The binder covers a largely helical surface of a MerR family transcriptional regulator from Calditrichota. Exposed leucines, isoleucines and phenylalanines lie among acidic residues and arginines, so the site offers both nonpolar packing and charge pairing.

Target sequence: MKGQFFMDEIVRVTMNIDQAELLKVREVCELLSISPHTLRYWEKEFEGYLNPYRSKGGHRLYDDHNIRKLLEIRFLLKEELYSINGAKNRLNISARNR

Starting minibinder, 93 residues: MTELERLEKELEGMTVEEIKELMKELIKKIIEEAKKIKKPKRLLRRLIRIFLSYSEEKLEEIEKVEDPDEAIRLLAEIQDFGESLAELIANSN

Folding the sequences together gives this model.
Amino acid sequence: MKGQFFMDEIVRVTMNIDQAELLKVREVCELLSISPHTLRYWEKEFEGYLNPYRSKGGHRLYDDHNIRKLLEIRFLLKEELYSINGAKNRLNISARNR
Amino acid sequence: MTELERLEKELEGMTVEEIKELMKELIKKIIEEAKKIKKPKRLLRRLIRIFLSYSEEKLEEIEKVEDPDEAIRLLAEIQDFGESLAELIANSN
């Protein structure tokens, strides 16, 4: 079965606009249902794994790559109840596999 | 017991090819559920796009896999994303 076939279909449905819009802290917190304090804590604890951009004014901005990583962290800590160190170990294995 | 540990027990004895097919079916189901959402908000459309890109990467990775345990880990990653997506959709209301 060709996995690419149905991927092409959903790309067509979700619109053909390639928007790499960067999200601000407020938008990320809304998306992930977390507080700004939690987001800052995760950025500190997962420094080097999370690499948000900075605007000209110094504000943090998040691309899809960093949002994907935040979703992984959120799942491990909130759903699977890993400790911070446990989550770091899990993500290093995942990052090594690609 | 983690979700990964649970999957490893449930899928014990399966071949890599069988696990690849389970992964493709799981991705298809997640996409089909996402398509049922009428007038998805901008942030939800963003999450669906991220899932699509992530799924493509995992499908490419699993084609190179010979170890069933590694294949199960990749399948678990897709399942984890789908559960996060479902929760975030439910919380958006």
């Amino acid at each position: 079965m060709k996995g690419q076939f149905f991927m092409d279909e959903i790309v067509r449905v979700t619109m053909n606009i390639d928007q790499a819009e960067l999200l601000k802290v407020r938008e990320v917190c809304e998306l992930l249902s977390i507080s700004p304090h939690t987001l800052r804590y995760w950025e500190k604890e997962f420094e080097g794994y999370l690499n948000p951009y900075r605007s000209k004014g110094g504000h943090r901005l998040y691309d899809d790559h960093n949002i994907r990583k935040l979703l992984e962290i959120r799942f491990l800590l909130k759903e699977e109840l890993y400790s911070i160190n446990g989550a770091k170990n899990r993500l290093n294995i995942s990052a090594r596999n690609r | 017991m983690t979700e990964l540990e649970r999957l490893e027990k449930e899928l014990e004895g399966m071949t890599v090819e069988e696990i690849k097919e389970l992964m493709k079916e799981l991705i298809k189901k997640i996409i089909e559920e996402a398509k049922k959402i009428k007038k998805p908000k901008r942030l939800l459309r963003r999450l669906i796009r991220i899932f699509l890109s992530y799924s493509e990467e995992k499908l490419e990775e699993i084609e190179k896999v010979e170890d069933p345990d590694e294949a199960i880990r990749l399948l678990a990653e897709i399942q984890d994303f789908g559960e996060s997506l479902a929760e975030l959709i439910a919380n958006s209301n």

The starting design meets the target mainly through helices 3 and 4, with further contacts from helix 2 and the N-terminus. Each candidate makes one substitution in the parent sequence, meaning the best design at that point. All structures and outcomes are computed predictions, untested by experiment.

## Candidate 1: E3→I

When E3→I is put into binder helix 1, predicted affinity rises sharply. E3 forms a backbone hydrogen bond to target E80, whereas I3 forms one to target E79 and also packs against it. The pose shifts: binder L4 gains contacts with target E79 and E80, while some others disappear, including the salt bridge from binder D80 to target R90. Removing a negative charge plausibly helps the N-terminus settle on this acidic patch. This candidate becomes the parent sequence.

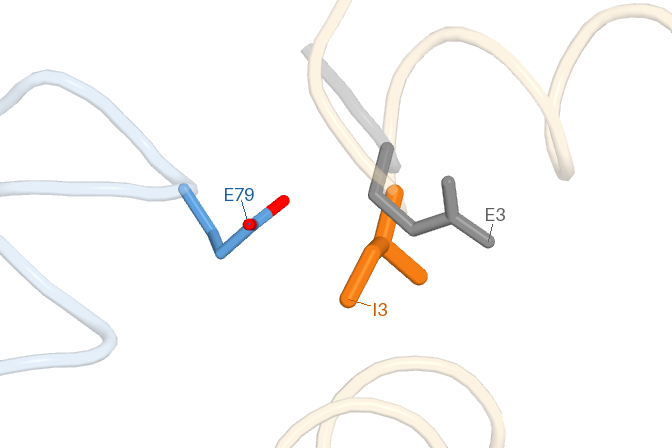
E3→I beside target E79, with the old binder laid onto the new pose, the old side chain gray, the new one orange and target residues blue. Each close-up shows one of several predicted models, with close polar atoms joined by dashes; only those that persist from model to model count as bonds in the text.

## Candidate 2: S84→D

Against the parent sequence, S84→D loses on predicted binding. In helix 4, the serine's hydrogen bond to target R74 becomes a salt bridge. Binder D80 already lies nearby, so a second carboxylate may cost more in repulsion and lost hydration than it returns.

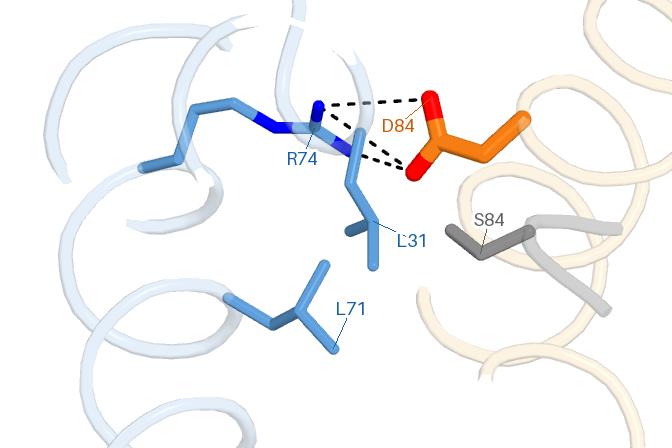
S84→D with target L31, L71 and R74.

## Candidate 3: I50→N

The I50→N variant loses to the parent sequence on computed affinity. I50, in helix 3, rests against target D64, I67 and R68. Asparagine keeps the D64 contact and hydrogen-bonds to R68 but leaves I67, suggesting that a polar bond is a poor replacement for nonpolar packing here.

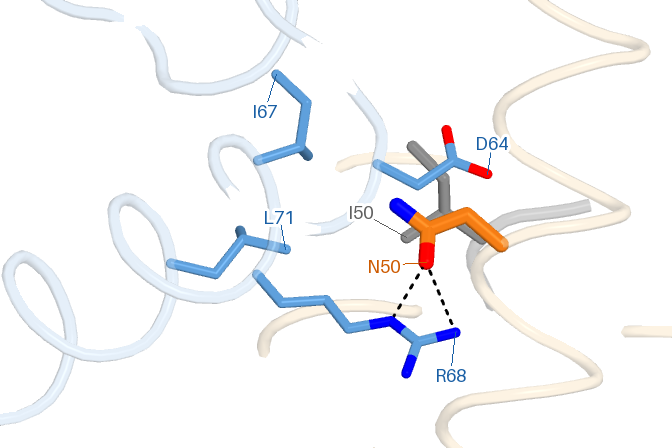
I50→N among target D64, I67, R68 and L71.

## Candidate 4: L52→I

If L52→I is made, the parent sequence is expected to remain the better binder. Both side chains touch target I10 from helix 3, and isoleucine also reaches target V13. Elsewhere, binder K28 gains target F6 and binder L4 loses target E80. The local contacts do not explain the decline.

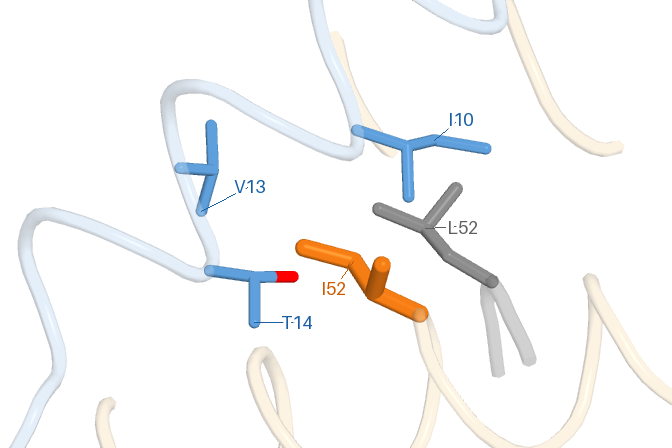
L52→I near target I10, V13 and T14.

## Candidate 5: S53→E

Carrying S53→E, the design is predicted to bind about as well as the parent sequence. The helix 3 serine hydrogen-bonds to target R68, whereas glutamate only grazes it. Despite the opposite charges, no salt bridge forms, perhaps because binder E57 already supplies a partner. Serine stays.

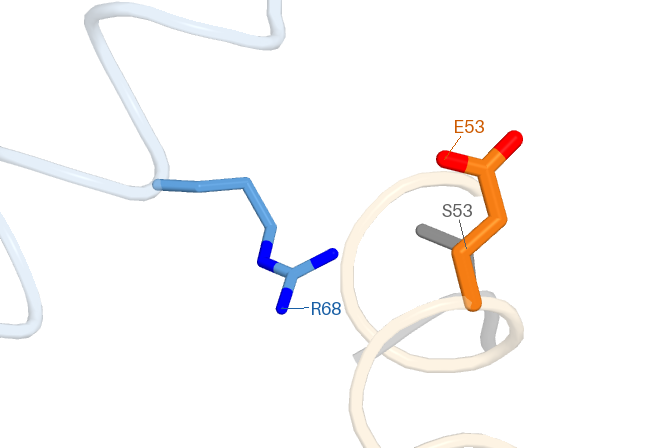
S53→E beside target R68.

## Candidate 6: E77→Q

The E77→Q variant is predicted to gain affinity. This helix 4 position keeps its packing against target F75 and adds a hydrogen bond to target E72. Glutamine has nearly the shape of glutamate, but its neutral amide can donate to a carboxylate that glutamate would repel, a likely source of the gain. The substitution is carried forward.

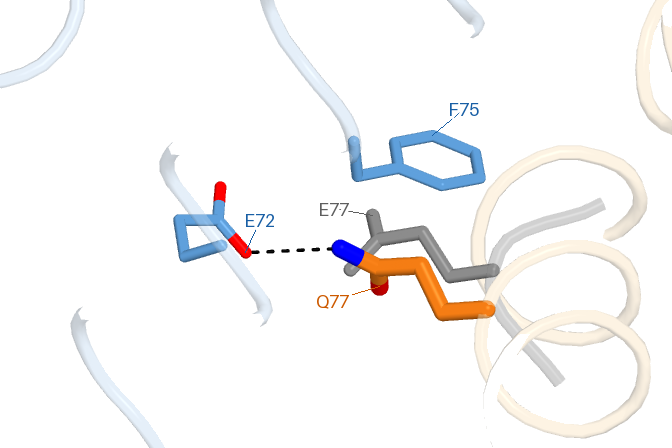
E77→Q with target E72 and F75.

## Candidate 7: L52→M

When L52→M is introduced, modelled affinity holds. Leucine touches target I10, while methionine finds no lasting partner. Since isoleucine keeps that contact and fares worse, packing on I10 does not appear to decide the outcome at this position. Leucine is retained.

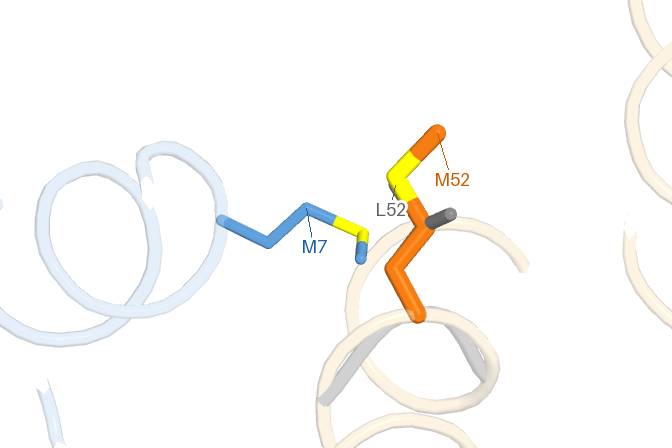
L52→M near target M7, with the old binder laid onto the new pose.

## Candidate 8: I48→S

Against the parent sequence, I48→S roughly ties on predicted binding and is not adopted. I48, in helix 3, only brushes target V13, and serine makes no persistent contact. There seems to be little interface here to lose.

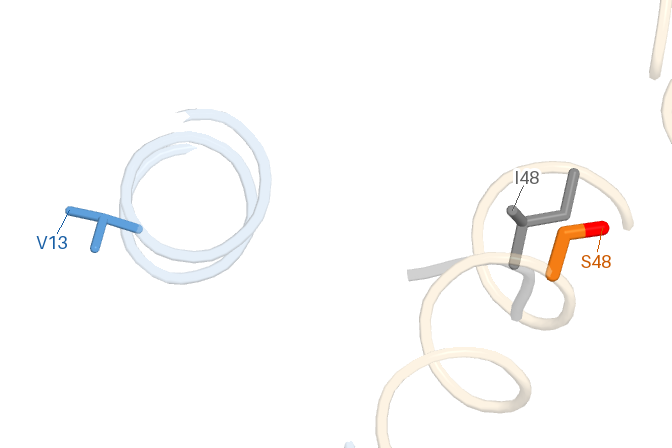
I48→S near target V13.

## Candidate 9: K58→I

The K58→I variant trails the parent sequence in computed affinity. The helix 3 lysine sits at the edge of target E72, and isoleucine has no stable target contact. Binder S53 loses its hydrogen bond to target R68, and binder L4 and R73 lose packing on target E79 and F75, respectively. The cost may be indirect, or may reflect removing a positive charge near an acidic residue.

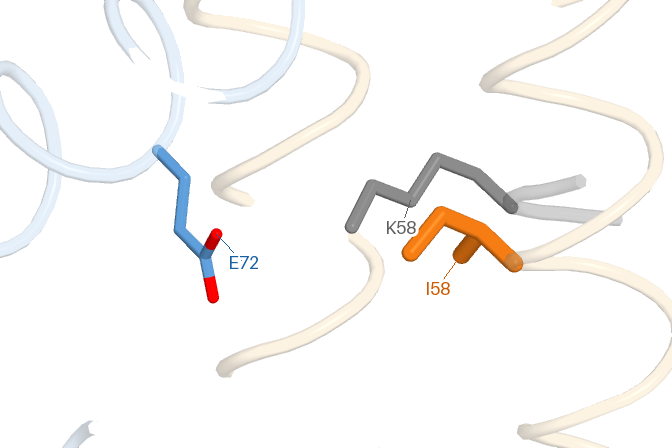
K58→I near target E72.

## Candidate 10: R73→Y

If R73→Y goes ahead, the parent sequence is predicted to be the stronger binder. From helix 4, R73 forms salt bridges with target E72 and E80 and lies against F75 and E80. Tyrosine preserves that packing and adds target R90, but forfeits both bridges. Charge pairing apparently matters more than relieving the repulsion between binder R73 and target R90.

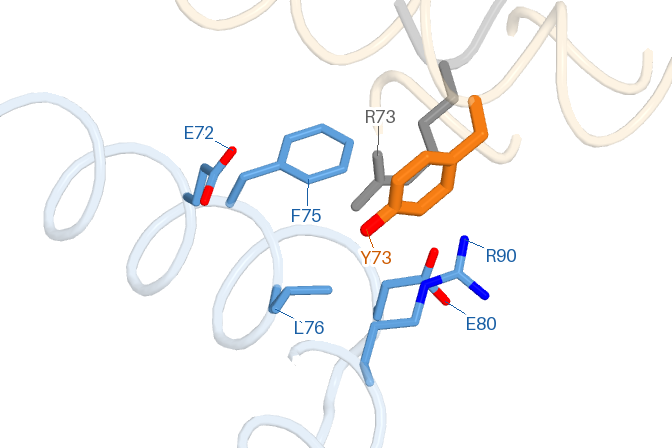
R73→Y among target E72, F75, E80 and R90.

## Candidate 11: E5→D

With E5→D, the design is expected to bind much like the parent sequence, which is kept. E5, in helix 1, scarcely reaches target L81, and the shorter aspartate makes no consistent contact. Contacts shift elsewhere, including those of binder R46 and Y54, without a clear net effect.

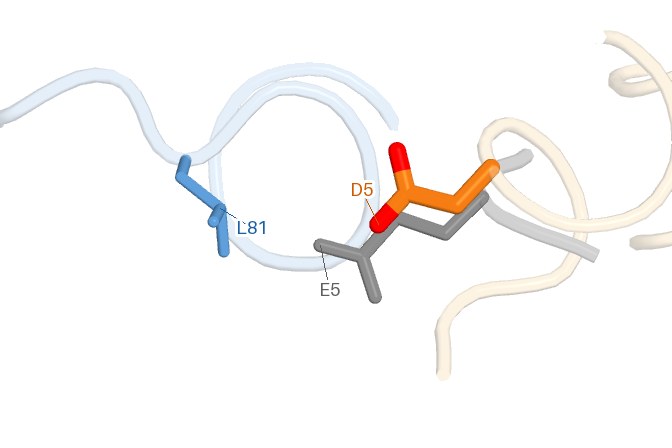
E5→D near target L81.

## Candidate 12: R49→S

The R49→S variant is predicted to gain affinity. Serine keeps this helix 3 position against target I17 but gives up arginine's salt bridge to target D64. Meanwhile, binder L52 gains packing on target M7, and binder Y54 on target R68. The bridge may be dispensable because binder R46 also pairs with D64, and a smaller side chain may let the helix seat better. S49 joins the parent sequence.

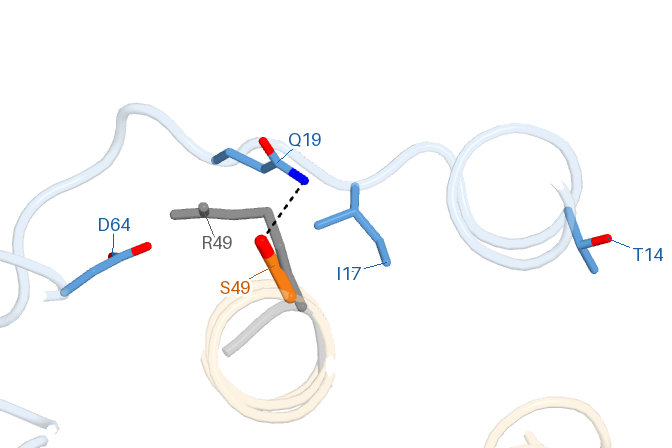
R49→S with target T14, I17, Q19 and D64.

## Candidate 13: R73→K

When R73→K is put into the binder, predicted affinity falls. Lysine retains the packing and salt bridge with target E80 but loses target E72 and F75, and binder Q77 loses its hydrogen bond to E72. Tyrosine and lysine both miss E72, which suggests that the position needs arginine's reach and broad guanidinium group to span both glutamates.

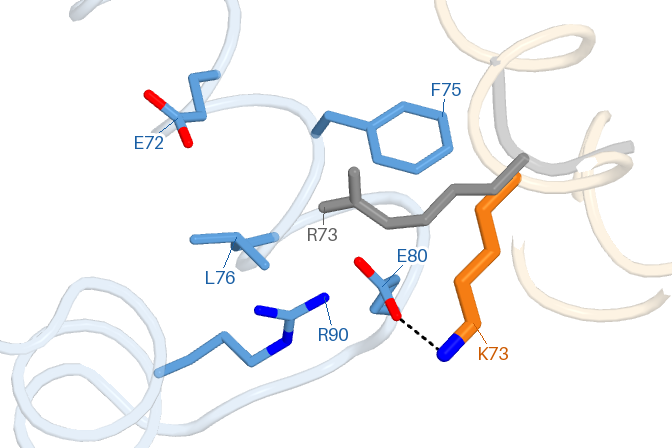
R73→K among target E72, F75, E80 and R90.

## Candidate 14: K35→T

Against the parent sequence, K35→T is about level on modelled binding and is not carried forward. The helix 2 lysine makes only glancing contact with target I10 and M15, and threonine holds on to neither, consistent with a peripheral position.

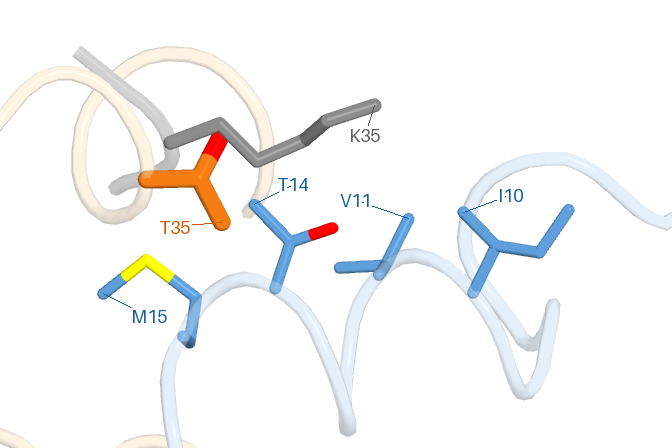
K35→T near target I10, V11, T14 and M15.

## Candidate 15: E56→D

The E56→D variant roughly ties with the parent sequence on predicted affinity. Shortening this helix 3 side chain preserves its charge and removes only a marginal contact with target Q4. Glutamate is retained.

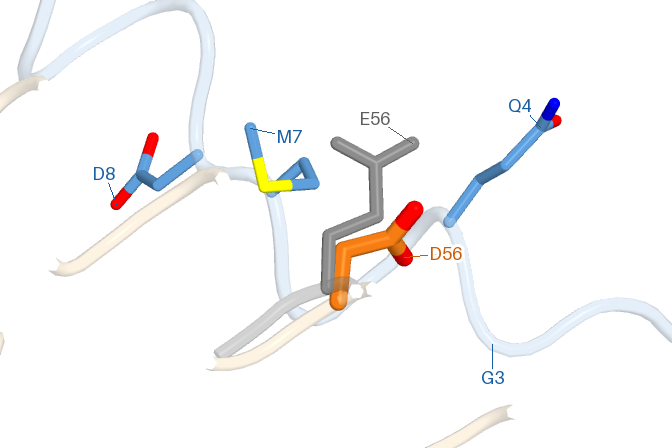
E56→D near target G3, Q4, M7 and D8.

## Candidate 16: L4→A

If L4→A is made, the parent sequence is expected to be by far the better binder. L4, in helix 1, packs against target F75 and E80 and forms a backbone hydrogen bond to target E79. Alanine sustains none of these, and binder R73 and Q77 both lose their bonds to target E72. The leucine probably anchors the N-terminus and steadies the neighboring helix 4 contacts.

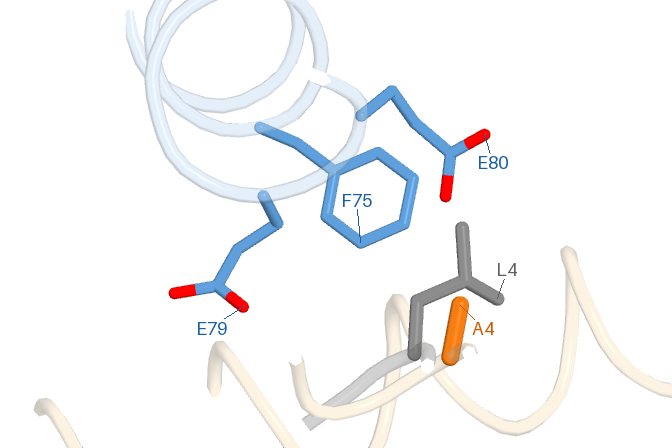
L4→A with target F75, E79 and E80.

## Candidate 17: D80→F

Carrying D80→F, the design is predicted to bind more weakly than the parent sequence. D80, in helix 4, forms a salt bridge with target R74 and touches F75, though it sits near the like-charged target E79. Phenylalanine packs against all three, but the added nonpolar surface and relieved repulsion apparently do not repay the lost bridge.

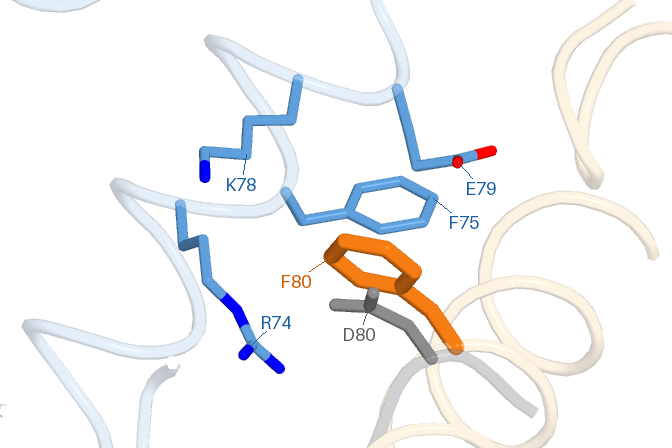
D80→F among target R74, F75, K78 and E79.

## Candidate 18: R45→A

The R45→A variant is predicted to lose affinity. R45, in helix 3, only skims target M15, N16 and I17. Alanine packs against I17, but binder S49 loses that same contact and binder L88 leaves target L31. These indirect losses may contribute, as arginine's own contacts offer little explanation.

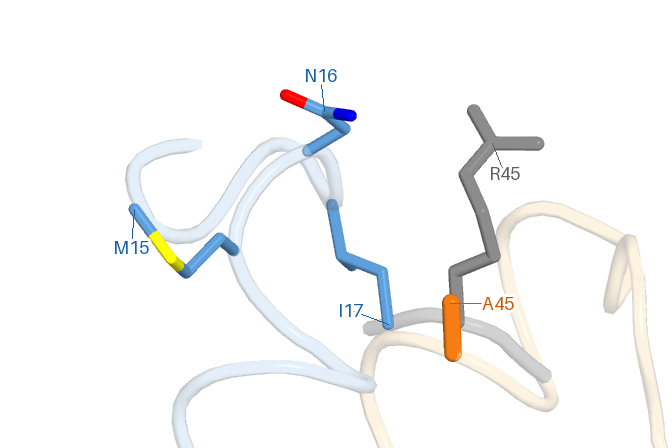
R45→A beside target M15, N16 and I17.

## The resulting design and the target's preferences

The best design overall is candidate 12, carrying E3→I/R49→S/E77→Q. It is predicted to bind far better than the starting design, and its interface is modelled with confidence.

Final sequence: MTILERLEKELEGMTVEEIKELMKELIKKIIEEAKKIKKPKRLLRRLISIFLSYSEEKLEEIEKVEDPDEAIRLLAQIQDFGESLAELIANSN

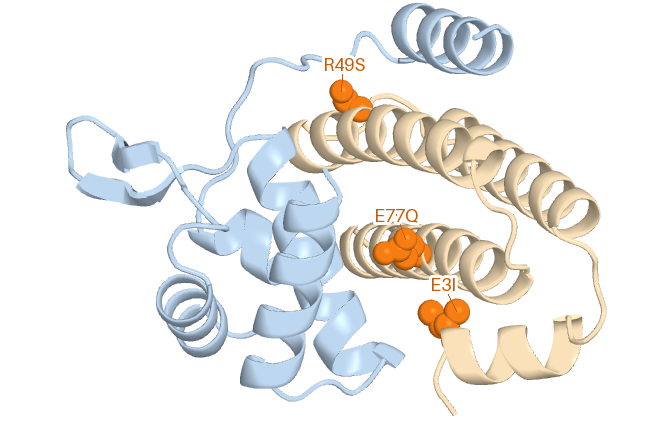
The final complex, with the target pale blue, the binder pale orange and side chains that differ from the start as orange spheres.

The predictions favor a nonpolar N-terminal anchor, with binder I3 and L4 lying on the patch formed by target F75, E79 and E80. Along helix 4, they favor arginine at position 73 to span target E72 and E80, a neutral amide at 77 to donate to E72, and aspartate at 80 with serine at 84 to engage target R74. Along helix 3, they favor a hydrophobic residue at 50 against target I67, a small serine at 49 beside target I17, and retention of R45 and K58, whose roles are less clear.

Several untested positions complete the modelled interface. Binder R42, R46 and E57 form salt bridges, while binder L43, L47, Y54, F81 and L88 cover the target's L23, L31 and L71. Binder positions 5, 35, 48, 53 and 56 tolerate the substitutions tried, and position 52 accepts methionine but fares worse with isoleucine.

The predictions argue against acidic side chains at binder positions 3, 77 and 84, shrinking L4, making I50 polar, and trading the salt bridges at 73 or 80 for aromatic packing. At position 73, even lysine is an inadequate stand-in for arginine.